The target is a metal-binding protein from Lactobacillaceae.

Target sequence: MKLAKKQLVKYQENPLLLDTELDLAALAQERFPDLILEISPLKVIGKVQYDASDIVSLNVQVSGEVVLPSTRSMEPVALAINLGIQERYVGKPEQLDQFEEDEAVFLLENDQLDVDQVILDNLVAMFPSQVLTPAEAANQEFPKGNDWQVISESNYDEQPAQVLEDVEDPRWAKLNDFFEK

Starting binder, a 71-residue minibinder with three helices: SPALSGAATELLMEMIHRVKEEVEEGVDPEEVLEEVEKVIDALGFSEEDRVFFRRIVIRVKARAKRQQARQ

Predicted starting complex, target first:
């Protein structure tokens, strides 16, 4: 869903109401093939508004389901999507100067609001840093009185346990160095 | 927008994780974001990827501020 800014100017008094379903599966596979394994159709409810200062506002609630790889085993993990998006957009770079750095205000690309890309970018920003299967999450905490469990059932070496492969990227090493200061 | 490579995806998710963790630990959000922007510039991403990463960082910061305002 791409909305040209010149079409949005008519929603100054009455917002454009959104109550629709978006299928982002093709775009998600194009942009994030290694992160988003599957994505359901997304329900999008809210509004797009234009104001007299030439600012576009997006206020929507997005719901559905996404499948990500486990950060531990790479197994598929289904996550529920329930995401509120509140953002503003401007047509000229100089308009950004009046906003604080922590405000969600962005320059429109090609004078268009690309709702599909905005939703995917917001999903990526909200994804948890640790994604575990129900079985992996259960092993996250050591149960009380569980020394016998290590003997009868290996929590450290599961068979047929999946092998986790570490892939190092030179850019990863640089990133860690910056944060460890 | 071109596909983000598997290695760049892992770097993105670690960057997001670190930003969230440092903000949660009480590091000044503006200092965290400034350092992340230096890292983005140093890592030699395409201009399109740099714009994407910067926008992600802004979204993470805006969400954290909105959540604090509800407390």
């Amino acid at each position: 869903m791409k909305l040209a800014k010149k079409q949005l100017v008519k929603y100054q008094e009455n917002p454009l109401l959104l109550d629709t379903e978006l299928d982002l599966a093709a775009l998600a596979q194009e942009r994030f093939p290694d992160l988003i394994l599957e994505i359901s159709p997304l329900k999008v409810i809210g509004k797009v508004q234009y104001d007299a200062s030439d600012i576009v506002s997006l206020n929507v609630q997005v719901s559905g389901e996404v499948v990500l790889p486990s950060t531990r085993s790479m197994e598929p993990v289904a996550l529920a999507i329930n995401l509120g998006i509140q953002e503003r957009y401007v047509g000229k770079p100089e308009q950004l100067d009046q906003f604080e750095e922590d405000e969600a205000v962005f320059l429109l690309e090609n004078d268009q609001l690309d709702v599909d890309q905005v939703i995917l970018d917001n999903l990526v920003a909200m994804f948890p840093s640790q994604v575990l299967t129900p079985a992996e999450a259960a092993n996250q905490e050591f149960p009380k009185g569980n020394d016998w469990q290590v003997i009868s059932e290996s929590n450290y070496d599961e068979q047929p346990a999946q092998v986790l492969e570490d892939v190092e990227d030179p850019r990863w090493a640089k990133l860690n160095d910056f944060f460890e200061k | 927008s071109p596909a983000l490579s598997g290695a760049a995806t892992e770097l993105l998710m670690e960057m997001i994780h670190r930003v969230k963790e440092e903000v949660e630990e009480g590091v000044d959000p503006e200092e965290v974001l400034e350092e992340v922007e230096k890292v983005i510039d140093a890592l030699g991403f395409s201009e399109e990827d740099r714009v994407f990463f910067r926008r992600i960082v802004i979204r993470v910061k805006a969400r954290a501020k909105r959540q604090q305002a509800r407390q």

The site on the target includes an aromatic and aliphatic patch around F32 and L35, a strip running from Q117 to S129, strands bearing E87 and F106, and a stretch from R171 to F179. Every structure and outcome here is a computed prediction, with no experimental check. Mutated residues always belong to the binder, and each round is compared with the current lead, initially the starting binder.

## Round 1

L43 rests against target R171 and K174, while R63 hydrogen-bonds to target N122 and the G84 backbone. What is your verdict on L43F + R63Q: a help, a hindrance, or neither?

Prediction: A help, and this becomes the current lead. Q63 hydrogen-bonds to the backbone of target N122 and M126 and lies against A125 and M126, while F43 finds no steady partner. The compact amide may suit this backbone, though neither mutation is tested alone.

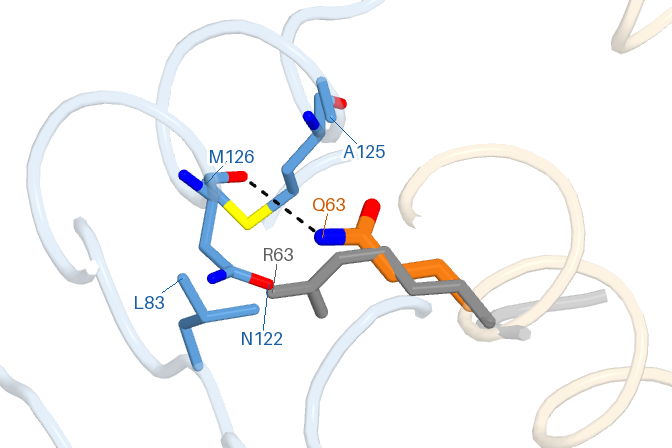
R63Q near target N122, A125 and M126, with the old side chain gray, the new one orange and target residues blue. Only one of the repeated predictions is pictured each time, with dashes for its possible hydrogen bonds; the text counts only contacts that most of the models share.

## Round 2

Q63 bonds to the target backbone, and A69 has no steady contact. Does Q63N + A69L improve or worsen binding?

Prediction: It worsens it. N63 still touches target M126 but loses the hydrogen bonds, and L69 stays unengaged. Asparagine, one carbon shorter, probably cannot reach.

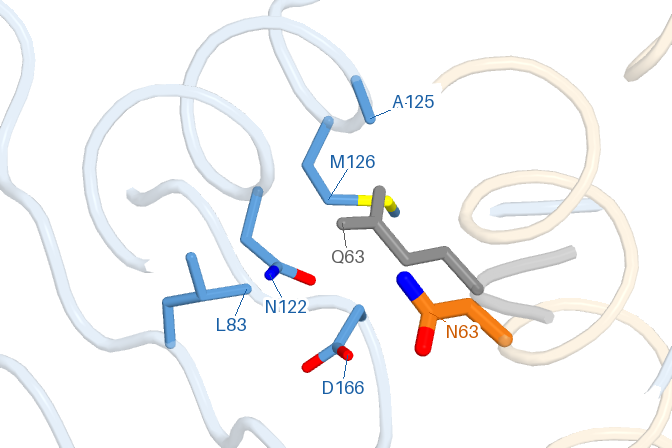
Q63N near target N122, A125 and M126.

## Round 3

P2 grazes target R31, and V60 sits against target A125. Does P2R + V60N improve recognition of the target?

Prediction: No, recognition falls sharply. R2 remains peripheral. N60 bonds to the backbone of target A125, while binder K20 loses its own bond there. A polar group may be a poor trade for valine's nonpolar contact.

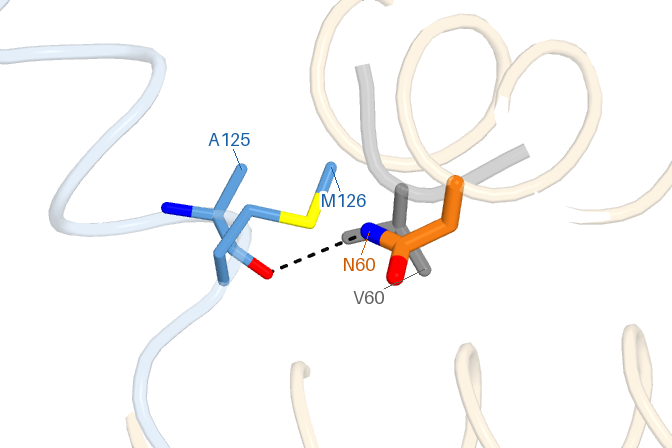
V60N beside target A125 and M126.

## Round 4

M13 meets target L35, and I56 meets target D121; A62 and Q67 only brush target A104 and E165. Does the M13A + I56E + A62L + Q67N variant lose affinity?

Prediction: Yes, heavily. No reliable placement emerges, so new contacts cannot be read. Putting glutamate beside the target's acidic D121 and trimming M13 are both plausible causes.

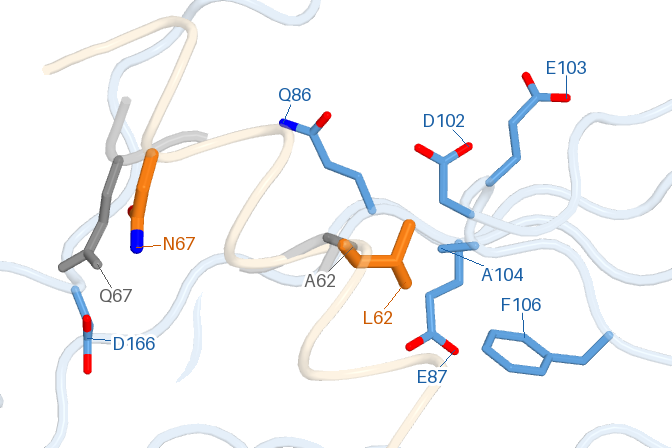
A62L + Q67N, overlaid on the earlier pose, near target Q86, A104 and F106.

## Round 5

I16 leans on target V124. R59 forms salt bridges with target E87 and D121 and lies along F106 and N122. Any binding penalty from I16Y + R59W?

Prediction: Yes, a large one. The binder shifts, Y16 bonds to the backbone of target V124, and W59 touches M126 instead of the acids. Losing the positive charge probably removes an anchor.

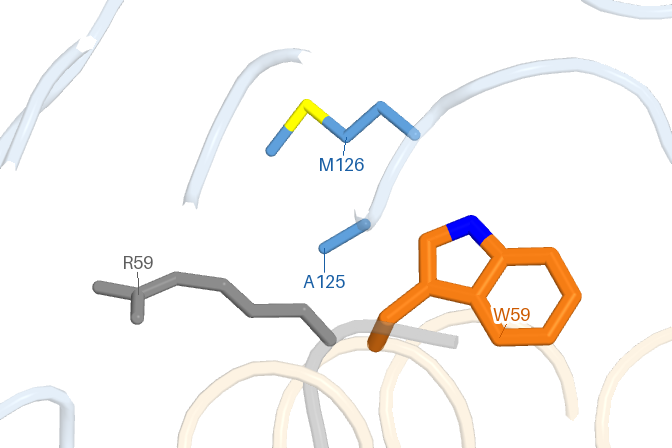
R59W near target A125 and M126.

## Round 6

R59 again starts paired with target E87 and D121, and A69 is free. Is R59V + A69W a help, a hindrance, or neither?

Prediction: A hindrance. The pose moves, V59 settles against target A125, and W69 finds no steady partner. Small or bulky, an uncharged side chain apparently cannot replace this arginine.

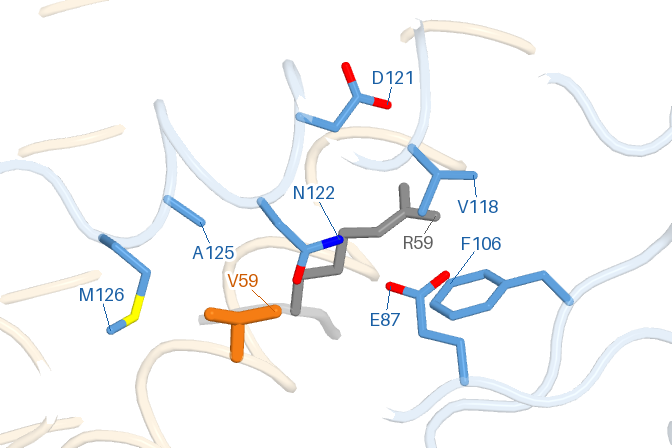
R59V among target E87, D121, N122 and A125.

## Round 7

L12 skims target F32 and V124, and V51 skims target E109. Can you tell whether L12F + V51I improves or worsens binding?

Prediction: It worsens it greatly. Neither larger residue gains a firm contact. Binder L4 loses its backbone bond to target R31, and binder I16 leaves target V124. The added bulk may disturb neighbouring contacts.

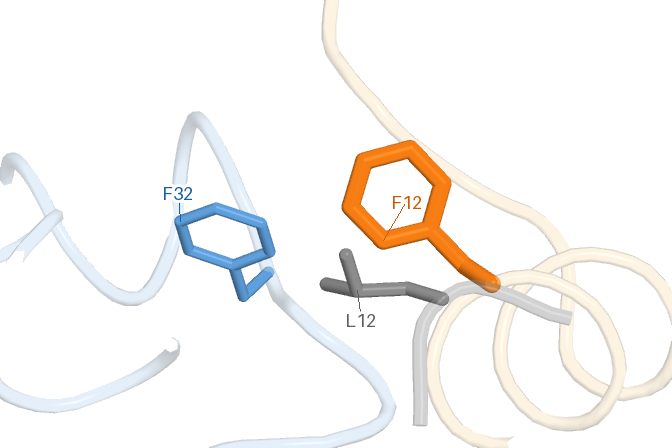
L12F beside target F32.

## Round 8

I16 touches target V124, and F52 touches target F32 and D121. R55 pairs with target E109, and R59 with E87 and D121. Does I16Q + F52L + R55K + R59K confer better recognition?

Prediction: No, recognition is much poorer. Q16 bonds to the target backbone, and L52 adds contact with target V124 and A125. K55 takes over target E87 and D121, leaving K59 with N122 and M126. Keeping the charges is not enough here, but the contacts single out no culprit.

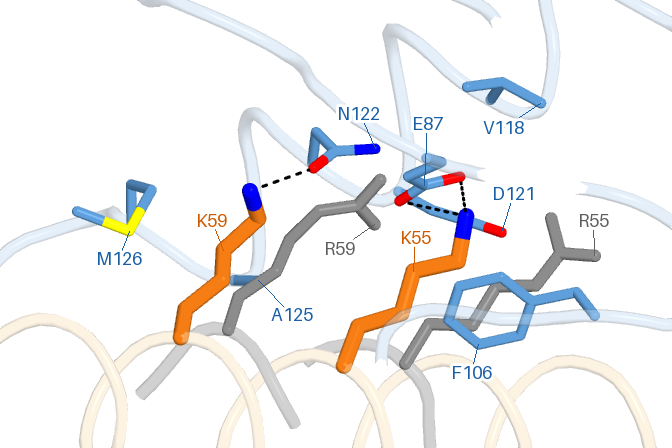
R59K + R55K near target E87, F106, D121 and N122.

## Round 9

L11 and R18 have no steady partners in the current lead. K20 bonds to the backbone of target A125, M126 and F127, and A62 grazes target A104. Does L11V + R18Q + K20R + A62F cost affinity?

Prediction: No, it gains affinity and becomes the current lead. Q18 bonds to the backbone of target R171 and touches W172, while F62 covers target Q86 and A104. R20 keeps the bonds to A125 and F127, and V11 brushes target L175. Removing a positive charge near R171 and filling space near A104 could both contribute.

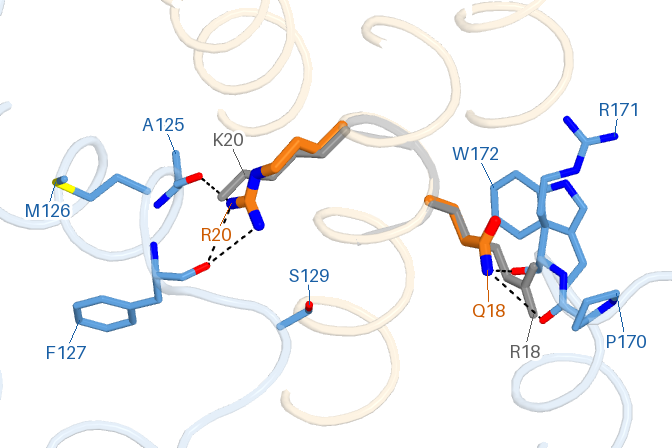
K20R + R18Q near target A125, F127, R171 and W172.

## Round 10

A3 touches target P33, and V60 touches target A125. R59 pairs with target E87 and D121, and K65 with target D102. Is there a binding penalty for A3G + R59K + V60P + K65D?

Prediction: Yes, a steep one. The binder shifts, G3 and D65 lose contact, and K59 keeps target E87 but not D121. P60 hardly reaches target A125. Proline probably distorts the third helix, and aspartate would repel D102.

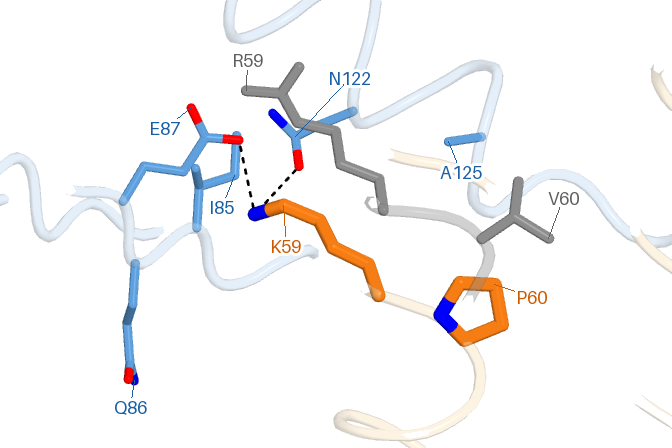
R59K + V60P near target E87, N122 and A125.

## Round 11

S5 brushes target D34. In the current lead, F43 now nestles against target L175, F178 and F179. Your verdict on S5L + F43V: help, hindrance, or neither?

Prediction: A hindrance. L5 remains marginal, V43 loses the hydrophobic cluster, and the pose shifts. Binder Q18 and E35 also let go of target W172. Valine seems too short to hold this patch.

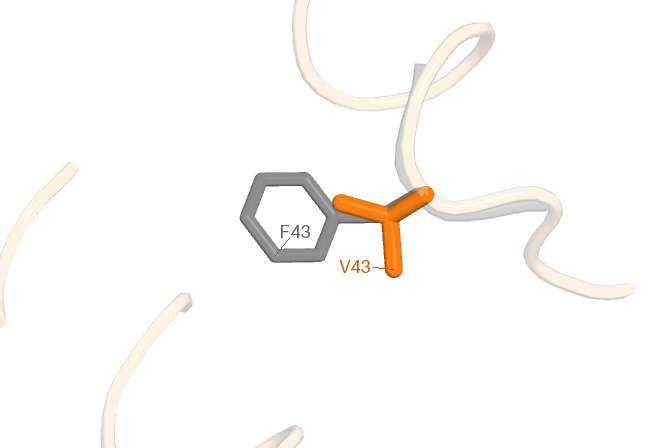
F43V, with no target residue near enough to draw.

## Round 12

H17 hydrogen-bonds to target S129, and the binder's E30 lies near the like-charged target E101. Can you tell me whether H17F + E30D strengthens or weakens the hold on the target?

Prediction: It weakens it. F17 touches target P128 and S129 but cannot hydrogen-bond, and D30 leaves the repulsion in place. Histidine's polar ring probably suits the serine better.

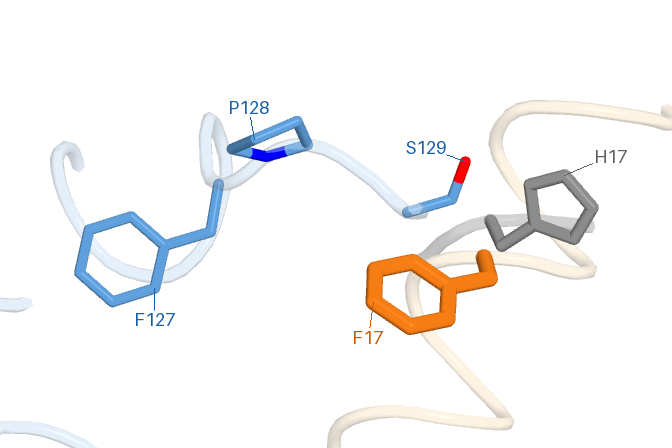
H17F beside target F127, P128 and S129.

## Round 13

A7 has no steady partner, and E35 bonds to target W172. F43 holds the cluster at target L175, F178 and F179, and R59 pairs with target E87 and D121. Does A7L + E35L + F43D + R59Y improve recognition?

Prediction: No, recognition drops greatly. The pose shifts, with L35 meeting target F179, Y59 meeting target M126, and L7 and D43 unengaged. Giving up a hydrophobic anchor and a charged one together likely explains the loss.

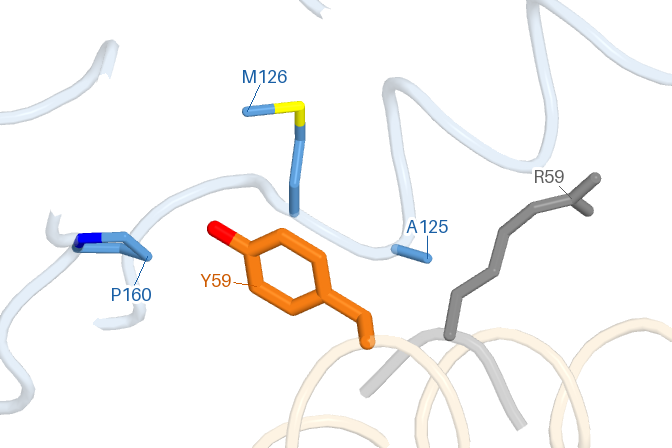
R59Y near target A125 and M126.

## Round 14

T9 rests on target L35, and E22 just reaches target W172. Does the T9N + E22Q variant lose affinity?

Prediction: Yes, a great deal. N9 leaves target L35 and only skims F32 and D34, while Q22 has no steady contact. Binder E35 also loses its bond to target W172. Threonine's compact, branched shape may matter here.

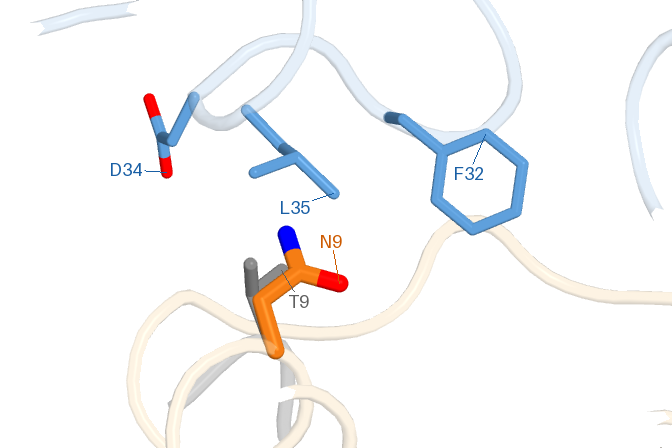
T9N near target F32, D34 and L35.

## Round 15

T9 starts against target L35, and I58 against target F106. Any penalty from T9K + I58Y?

Prediction: Yes, a heavy one. K9 still touches target L35, but Y58 scarcely meets F106, and binder L4 loses its backbone bond to target R31. Contact with L35 is therefore not sufficient; the longer side chains may fit less snugly.

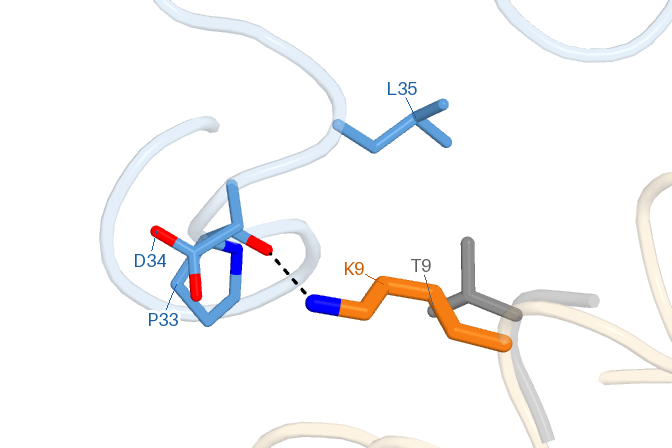
T9K near target P33, D34 and L35.

## Round 16

E35 bonds to target W172, and F52 lies against target F32 and D121. Would you call E35G + F52M a help, a hindrance, or neither?

Prediction: A help, making this the current lead. M52 keeps target F32. G35 only brushes the target, but binder V36 now meets target W172 and binder E22 meets R171. Binder R55 leaves target F106 and E109 for Q117. Glycine may make room for closer packing, though methionine's share cannot be separated.

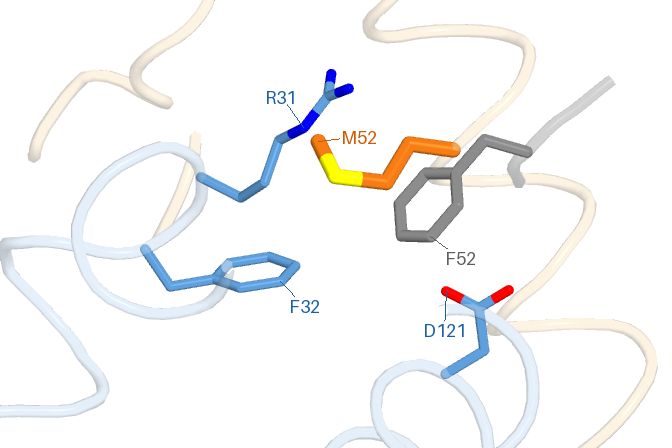
F52M near target R31, F32 and D121.

## Round 17

V11 touches target L175 and F178, A42 touches target F179, and M52 touches target F32. R55 pairs with target D121 and lies against Q117. Does V11L + A42V + M52L + R55K improve or worsen binding?

Prediction: It worsens it. L11 keeps only target F178, V42 loses contact, L52 adds target R31, and K55 switches to target E109. Binder E14 also loses its salt bridge to target K174. Larger residues at 11 and 42 may unsettle that target helix.

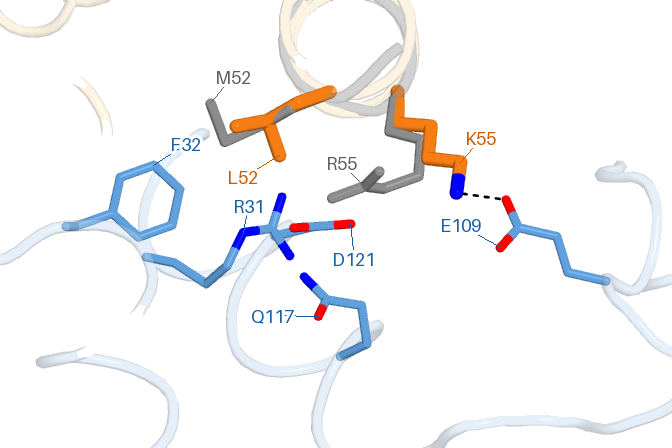
R55K + M52L near target F32, E109, Q117 and D121.

## What the target wants

The best design comes from round 16. It carries L11V + R18Q + K20R + E35G + L43F + F52M + A62F + R63Q and is predicted to bind far better than the start, with a confidently modelled interface.

Final sequence: SPALSGAATEVLMEMIHQVREEVEEGVDPEEVLEGVEKVIDAFGFSEEDRVMFRRIVIRVKFQAKRQQARQ

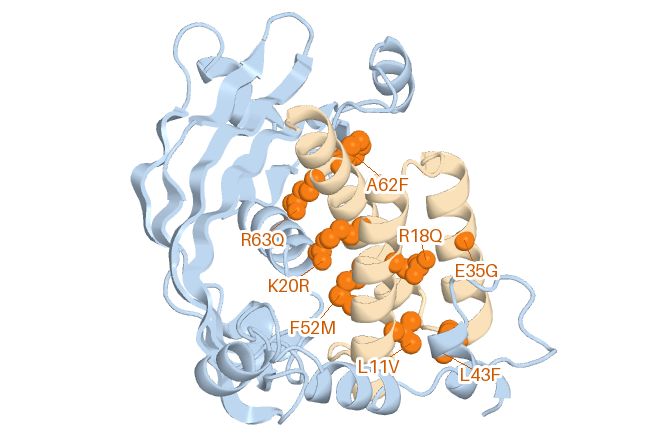
The final complex, with the target pale blue, the binder pale orange and the mutated side chains as orange spheres.

The predictions favor arginine at binder positions 59 and 55, facing target E87 and D121. Every variant replacing either fares worse, even with lysine, although each carries other mutations too.

Along the target's N122 to S129 stretch, they favor polar groups with the right reach: binder Q63, R20 and H17. Beside these belong the nonpolar binder residues I16, I56 and V60, against target V124 and A125.

For target W172, L175, F178 and F179, the favored binder surface is a large F43 among smaller V11, V36, V39 and A42, edged by Q18. Binder F62 and I58 cover target F106 and its surroundings. Near target R31 to L35, the predictions favor keeping binder L4's backbone bond, a compact T9, and nonpolar M13 and M52.

They argue against acids at binder positions 43, 56 and 65, proline within the third helix, and extra bulk at 9, 12 and 58. Because these mutations come in groups, each preference is an inference.